# Designing a nanobody against a Sphingobium EthD domain-containing protein

The target, an EthD domain-containing protein from Sphingobium: MKKMIVFLKKKKGMSFEDFRDHYENVHVPLCGERIGHLIQDFRRYYPQNLNNLYHGRPDADASYDDGTSYDAIAVYTIKSEEALAELVRIGQDVEFQRLITQDEERFCDRAATREGVADEFTGLGING

The starting nanobody, numbered sequentially rather than by an antibody scheme: EVQLVESGGGLVQAGGSLRLSCVASGITVSDRAFAWYRQPPGNERDWVATIVKKGTNYADSVKGRFTVSRDNAKNTLYLQMNSLEPEDTATYYCWDIEDDIWGQGTLVTVSS

Predicted starting complex, target first:
């Protein structure tokens, strides 16, 4: 199945708690009402204490931040190719765009938020 | 002009029940997204519940005690509050998510 991944940055000046509460309690229900029938699974992850992969290495710059840290990661499992096509069509509807964009502006930095399609791989990569 | 008017607040003993109303004008409440928020004295506004066309969601602190519903004939949203606790003391607001309109609020005081 195809996954959609969204990397969200919170609105500047907004606390993380207010960002998470708005996303979970207002935005997610608003979206789910309109597209939830196309989604098999929808997971939200709120990263905490992100560290550079090079942490603890002698030459690592622990303070380096290239601006790619995000406040939430959302992963959508879309039911089928037909559901994906319908999701794209709904996403182009003017009233849907107005409603969703209006709410996004309440809690996230839309210019810094990114989305894409991803292939999922599972398992431990070990053959018996 | 869209307006929301809350009512039904008052003084109630712990363990009691109260039903808040949010009467809408300028829009219909059917199939429309709304939320209830509350502001305890001296604190920030906290989310209580959301109602959308096909569902409701509640804050953990009120789940099982509070219920949101609509009466389309009266163009009114309700917040039924049961098993009230002193920590539920707050001004309660309804919010029209779609037009970003808030009511003026109704005060609920729960005495021990």

All structures and binding outcomes here are computed estimates, and none has been measured.

## Round 1: I to A at position 97, E to D at position 98

What happens when two neighboring side chains in the binder's CDR3 loop are shortened?

Prediction: Predicted binding is reduced, so the starting nanobody remains the parent sequence. Binder I97 rests against target V26, while binder E98 forms a salt bridge with target R34. Shorter side chains may not reach these partners, though the variant cannot be placed reliably.

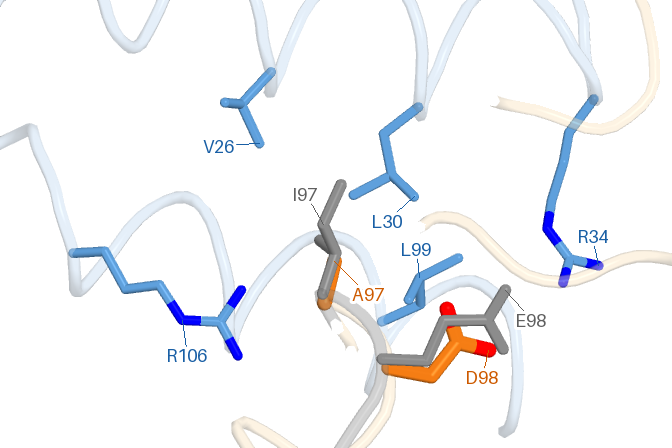
I97 to A and E98 to D near target V26, R34 and L99, with old side chains gray, new ones orange and target residues blue. Only one of the repeated predictions is pictured each time, with dashes for its possible hydrogen bonds; the description keeps to bonds found in a majority of the models.

## Round 2: G to D at position 55, W to I at position 95, D to Y at position 100

How does the binder fare with an aromatic ring and an acidic group relocated?

Prediction: The combination is computed to be unfavorable. In the parent sequence, W95 lies against target H22, V26 and R106, whereas binder G55 and D100 make little contact. The new arrangement is uncertain, but losing tryptophan's broad surface is a plausible cost.

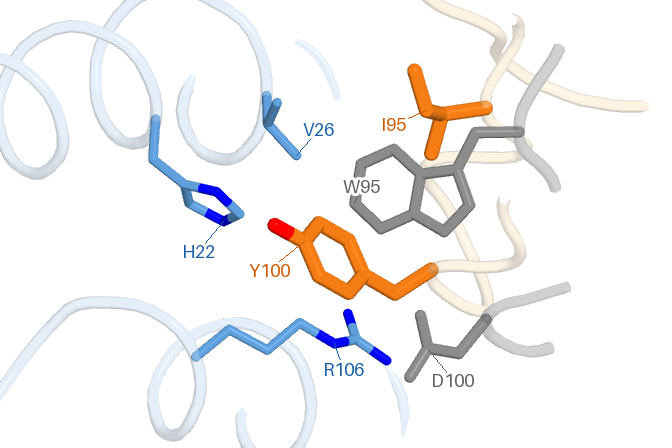
W95 to I and D100 to Y beside target H22, V26 and R106.

## Round 3: I to D at position 97, E to N at position 98

What follows from moving a negative charge one place along CDR3?

Prediction: Predicted affinity falls. No dependable binding geometry emerges. Aspartate probably suits the nonpolar target V26 less well than binder I97 does, and neutral asparagine cannot keep the salt bridge to target R34. These effects are not separated.

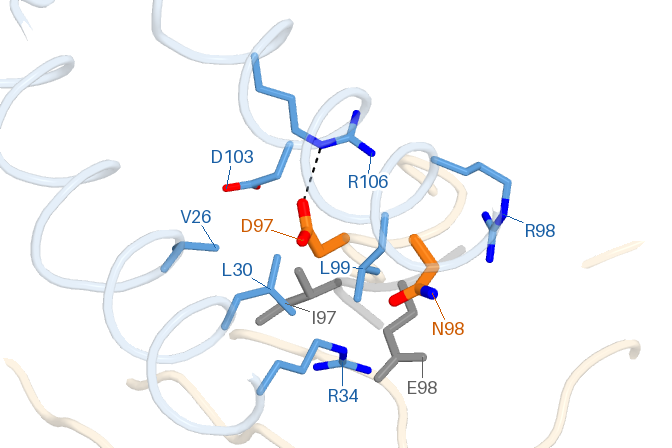
I97 to D and E98 to N near target V26, L30 and R34.

## Round 4: N to P at position 57, W to Y at position 95, I to E at position 97

What do a proline, a smaller aromatic ring and an added acid do together?

Prediction: The predicted effect is negative. Binder W95 and I97 both cover target V26, while binder N57 only grazes target E24 and N25. The variant's contacts are unresolved, but a smaller ring and a charge may cover that valine poorly.

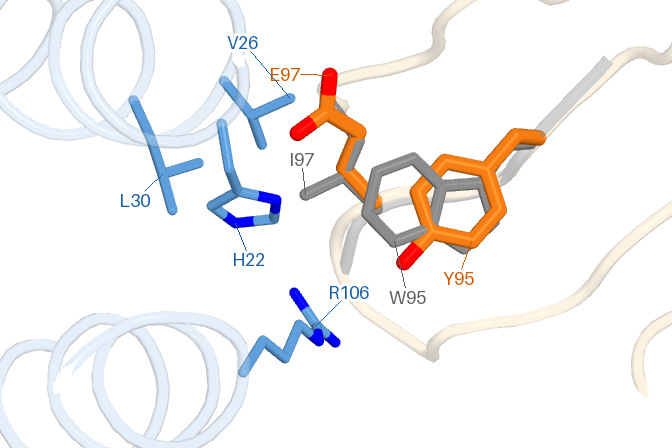
W95 to Y and I97 to E, overlaid on the parent pose, with target H22, V26 and R106.

## Round 5: V to L at position 52, D to W at position 100

How does the interface respond to extra hydrophobic bulk in CDR2 and CDR3?

Prediction: Predicted binding is reduced. Binder V52 sits against target P29 and E33, and binder D100 lightly brushes target R106. Either larger residue might crowd the interface, but without a trustworthy model of the variant the cause stays open.

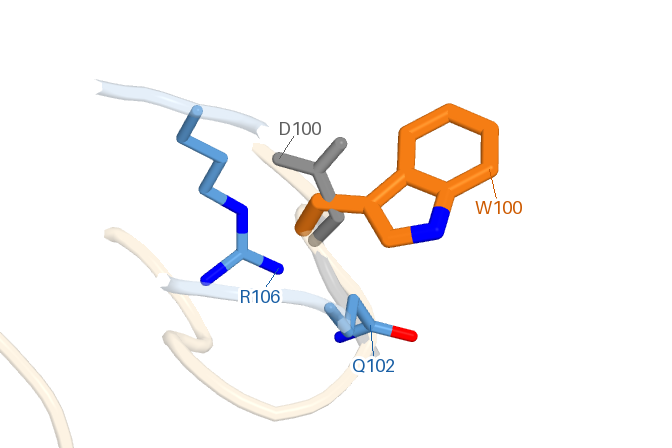
D100 to W, overlaid on the parent pose, near target Q102 and R106.

## Round 6: K to L at position 53, E to R at position 98

What comes of removing a charge in CDR2 and reversing one in CDR3?

Prediction: Predicted affinity falls. Binder K53 originally contacts target E33, and binder E98 pairs with target R34. The variant has no settled placement, but arginine at position 98 could turn that attraction into repulsion.

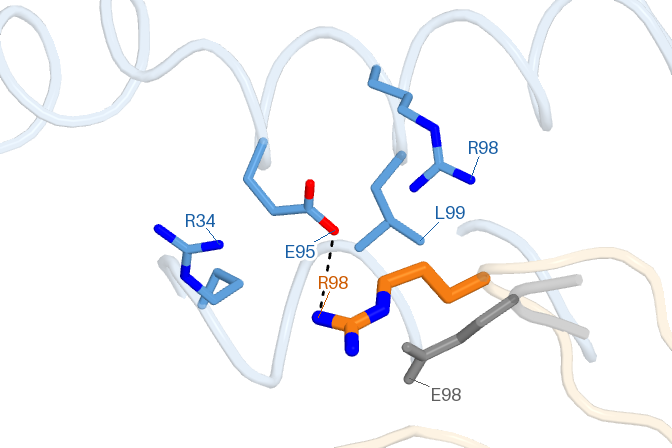
E98 to R among target R34, E95, R98 and L99.

## Round 7: G to I at position 55, N to Q at position 57

What happens when two CDR2 residues grow larger?

Prediction: Predicted binding is improved, and this variant becomes the parent sequence. Binder G55 has no lasting contact, but I55 packs against target E33. Binder N57 only skims target E24 and N25, whereas the longer Q57 reaches the ring of target P29.

Nearby, binder K53 gains a salt bridge to target E33, while the backbones of binder K53 and K54 lose their hydrogen bonds to it. Broader packing along the target helix likely helps outweigh those losses, although neither replacement can be credited alone.

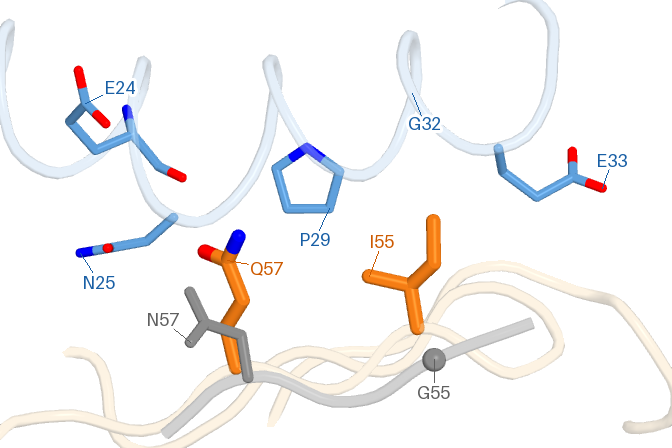
G55 to I and N57 to Q with target N25, P29 and E33.

## Round 8: V to A at position 52, Q to N at position 57

What is the effect of trimming position 52 while restoring asparagine at 57?

Prediction: Predicted affinity falls sharply. Binder V52 touches target P29, L30 and E33, and binder Q57 also leans on P29. Shortening both may leave that proline poorly covered, though the new contacts cannot be established.

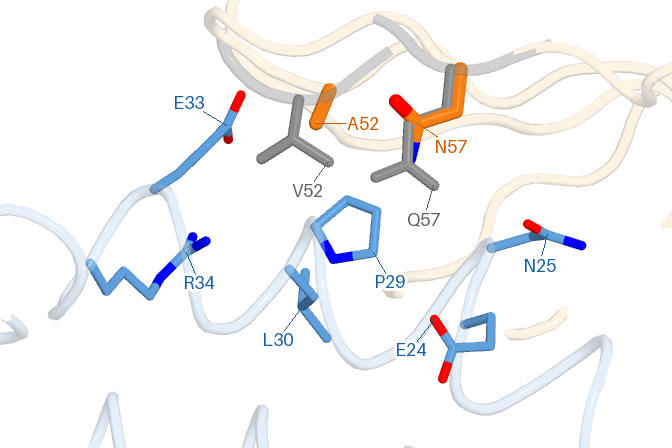
V52 to A and Q57 to N around target P29, L30 and E33.

## Round 9: K to G at position 53, E to N at position 98

How does the binder respond when two salt-bridging residues become neutral?

Prediction: Predicted affinity rises, and both replacements enter the parent sequence. Binder G53 scarcely meets target E33, so the lysine's salt bridge is gone. Binder N98 gives up the bridge to target R34 but stays against target L99. Meanwhile, binder I55 gains contact with target G32.

These salt bridges therefore appear dispensable here. Glycine's flexibility may let CDR2 settle closer to the helix, but the contacts explain the gain only partly.

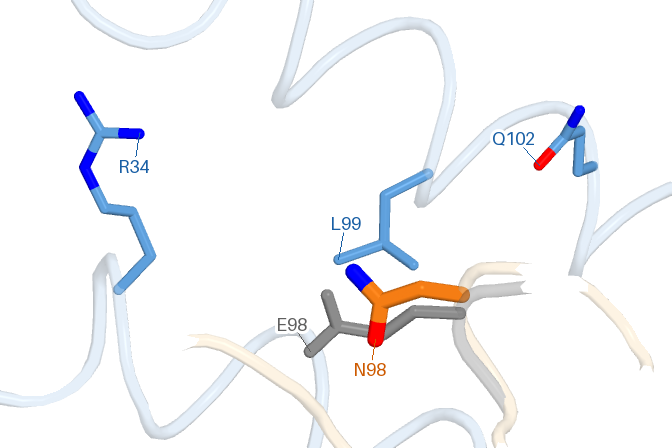
E98 to N beside target R34, L99 and Q102.

## Round 10: Q to T at position 57, D to S at position 100

What do two small hydroxyl-bearing side chains do here?

Prediction: The predicted effect is strongly negative. Binder Q57 packs against target P29, but T57 only brushes it and target N25. Binder S100, like D100, hardly touches target R106. Binder E44 also comes close to the similarly charged target D18. Lost packing and added repulsion may both contribute.

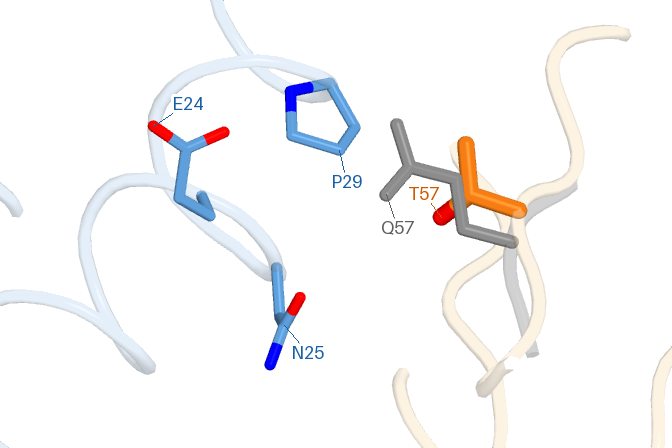
Q57 to T near target E24, N25 and P29.

## Round 11: I to R at position 55, N to Y at position 98

What happens with a long basic residue in CDR2 and an aromatic one in CDR3?

Prediction: The pair is computed to be highly unfavorable. Binder I55 spans target P29, G32 and E33, and binder N98 meets target L99. Arginine could in principle pair with target E33, but no reliable complex emerges. Losing isoleucine's compact packing, or adding tyrosine's bulk, may be responsible.

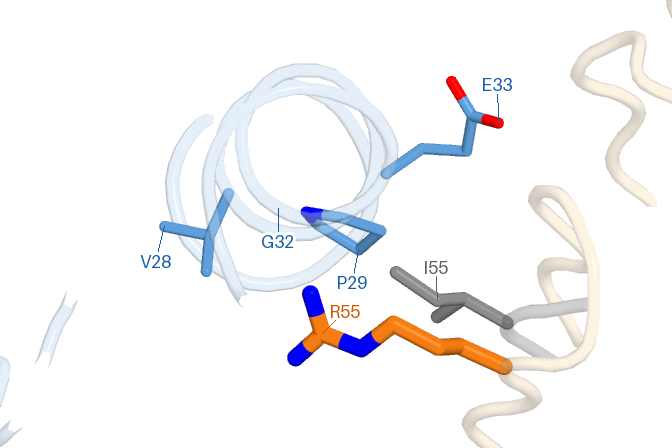
I55 to R beside target P29, G32 and E33.

## Round 12: A to N at position 33, V to A at position 52, T to I at position 56

How does a larger CDR1 residue combine with two replacements in CDR2?

Prediction: The predicted effect is positive, and all three replacements join the parent sequence. Binder N33 packs against target L30, which binder A33 hardly reaches. Binder A52 releases L30 but keeps target P29 and E33. Position 56 makes no consistent contact before or after.

Alanine at 52 also appears in round 8, with the opposite outcome. Here binder Q57 remains and N33 takes over the contact with target L30, which may make the smaller residue acceptable.

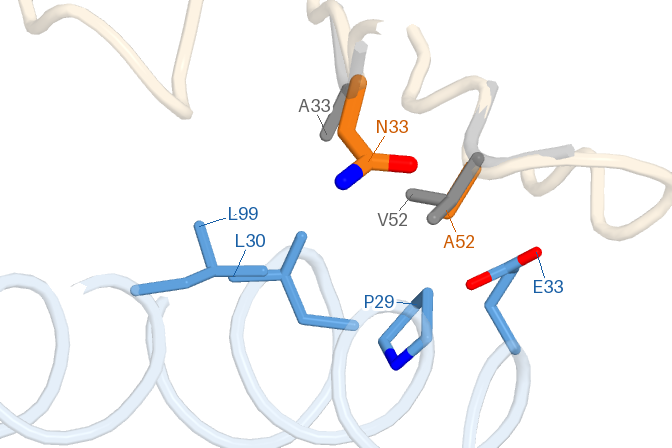
A33 to N and V52 to A with target P29, L30 and E33.

## Round 13: A to R at position 52, N to G at position 98

What follows from lengthening one side chain and removing another?

Prediction: Predicted binding is greatly reduced. Binder A52 sits close to target P29 and E33, where arginine may not fit. Glycine at 98 has no side chain to offer target L99. Both explanations are tentative because the variant's placement is uncertain.

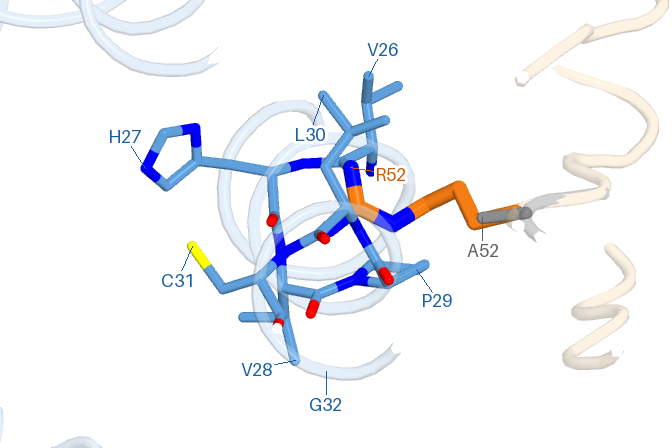
A52 to R, overlaid on the parent pose, near target P29, L30 and G32.

## Round 14: W to L at position 95, I to D at position 97

How does CDR3 fare with leucine and aspartate in these places?

Prediction: Predicted affinity falls steeply. Binder W95 contacts target H22, V26 and R106, while binder I97 covers target V26 and L30. No clear bound arrangement results. The replacements probably strip away hydrophobic packing and put a charge where shedding water is costly.

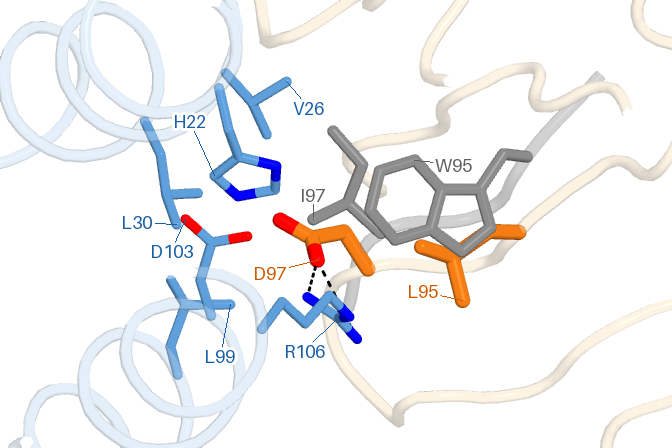
W95 to L and I97 to D with target H22, V26, L30 and R106.

## Round 15: T to I at position 50, I to V at position 97

What do exchanges among similarly branched side chains do?

Prediction: They are computed to be unfavorable. Binder I50 gains target V26 and keeps P29, but lacks threonine's hydrogen bond to the target N25 backbone. Binder V97 retains target L30 and its backbone hydrogen bond to target R106, yet loses V26. Binder I55 and Q57 also slip off target P29, suggesting that modest changes in shape disturb neighboring contacts.

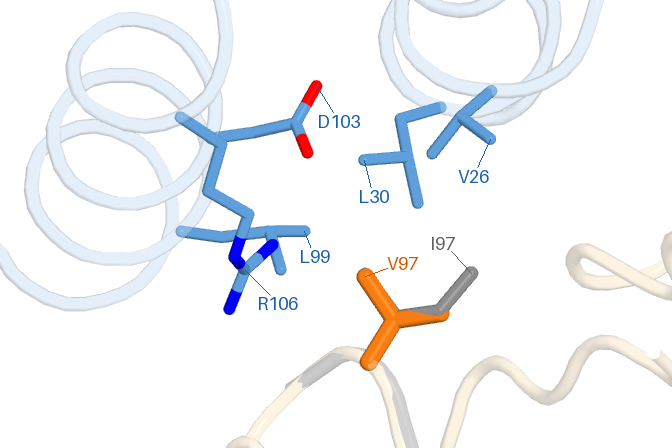
I97 to V near target V26, L30 and R106.

## Round 16: T to A at position 50, N to D at position 98

What happens when CDR2 loses a hydroxyl and CDR3 gains an acid?

Prediction: Predicted binding is markedly reduced. Alanine cannot reproduce binder T50's hydrogen bond to target N25, and aspartate adds charge where binder N98 meets the nonpolar target L99. Either could matter, but the modelled complex is too uncertain to tell.

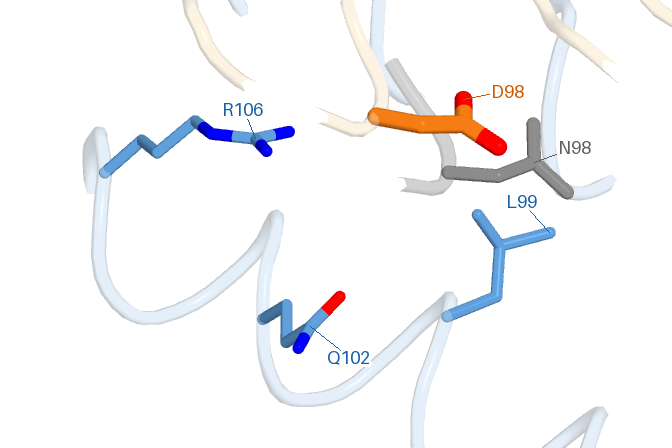
N98 to D beside target L99, Q102 and R106.

## Round 17: N to K at position 98, D to W at position 100

How does a bulkier, more positive CDR3 behave?

Prediction: The predicted effect is large and negative. In this parent sequence, D100 forms a salt bridge with target R106, which tryptophan cannot make. Lysine also introduces charge at the contact with target L99. Both are plausible costs, although the new contacts remain undetermined.

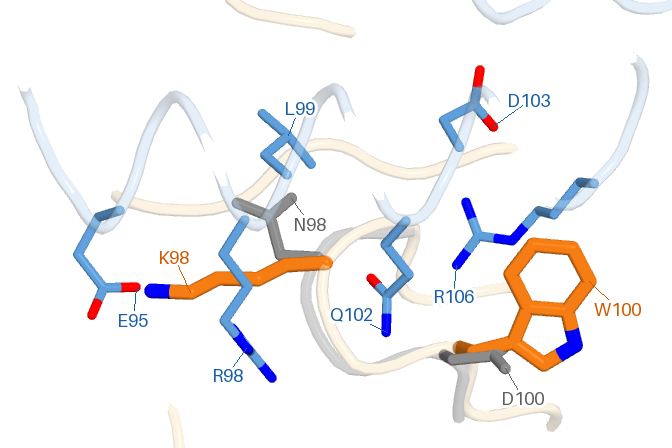
N98 to K and D100 to W, overlaid on the parent pose, near target L99, Q102 and R106.

## The resulting design

The best design carries the replacements from rounds 7, 9 and 12, and its predicted binding is greatly improved over the start, with a confidently modelled interface.

Its sequence: EVQLVESGGGLVQAGGSLRLSCVASGITVSDRNFAWYRQPPGNERDWVATIAGKIIQYADSVKGRFTVSRDNAKNTLYLQMNSLEPEDTATYYCWDINDDIWGQGTLVTVSS

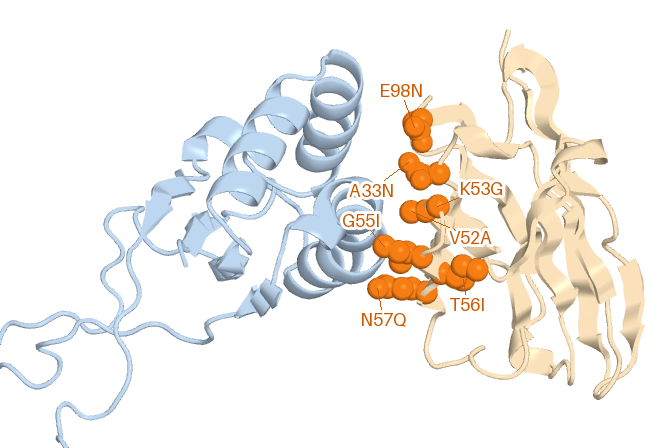
The whole complex, with the target pale blue, the binder pale orange and side chains that differ from the start as orange spheres.

## What this target wants from a binder

The predictions favor close packing along the target's helical surface from H22 to E33. Since replacements always come in groups, preferences at single positions are inferences.

In CDR3, they favor a broad aromatic W95 and a hydrophobic I97, which together cover target H22, V26 and L30. A compact, neutral binder N98 meets target L99, and an acidic binder D100 pairs with target R106.

In CDR2, they favor surrounding target P29 with a hydrogen-bonding T50, a small A52, a hydrophobic I55 and a long, neutral Q57, alongside a flexible G53. Binder N33 covers target L30, and framework W47, never varied, rests against target N25.

The predictions argue against shrinking binder positions 50, 57, 95 or 97, removing the hydroxyl at 50, adding bulk at 52 or 100, and placing charge at 55, 97 or 98. Overall, they reward well-fitted packing more consistently than the preservation of every salt bridge.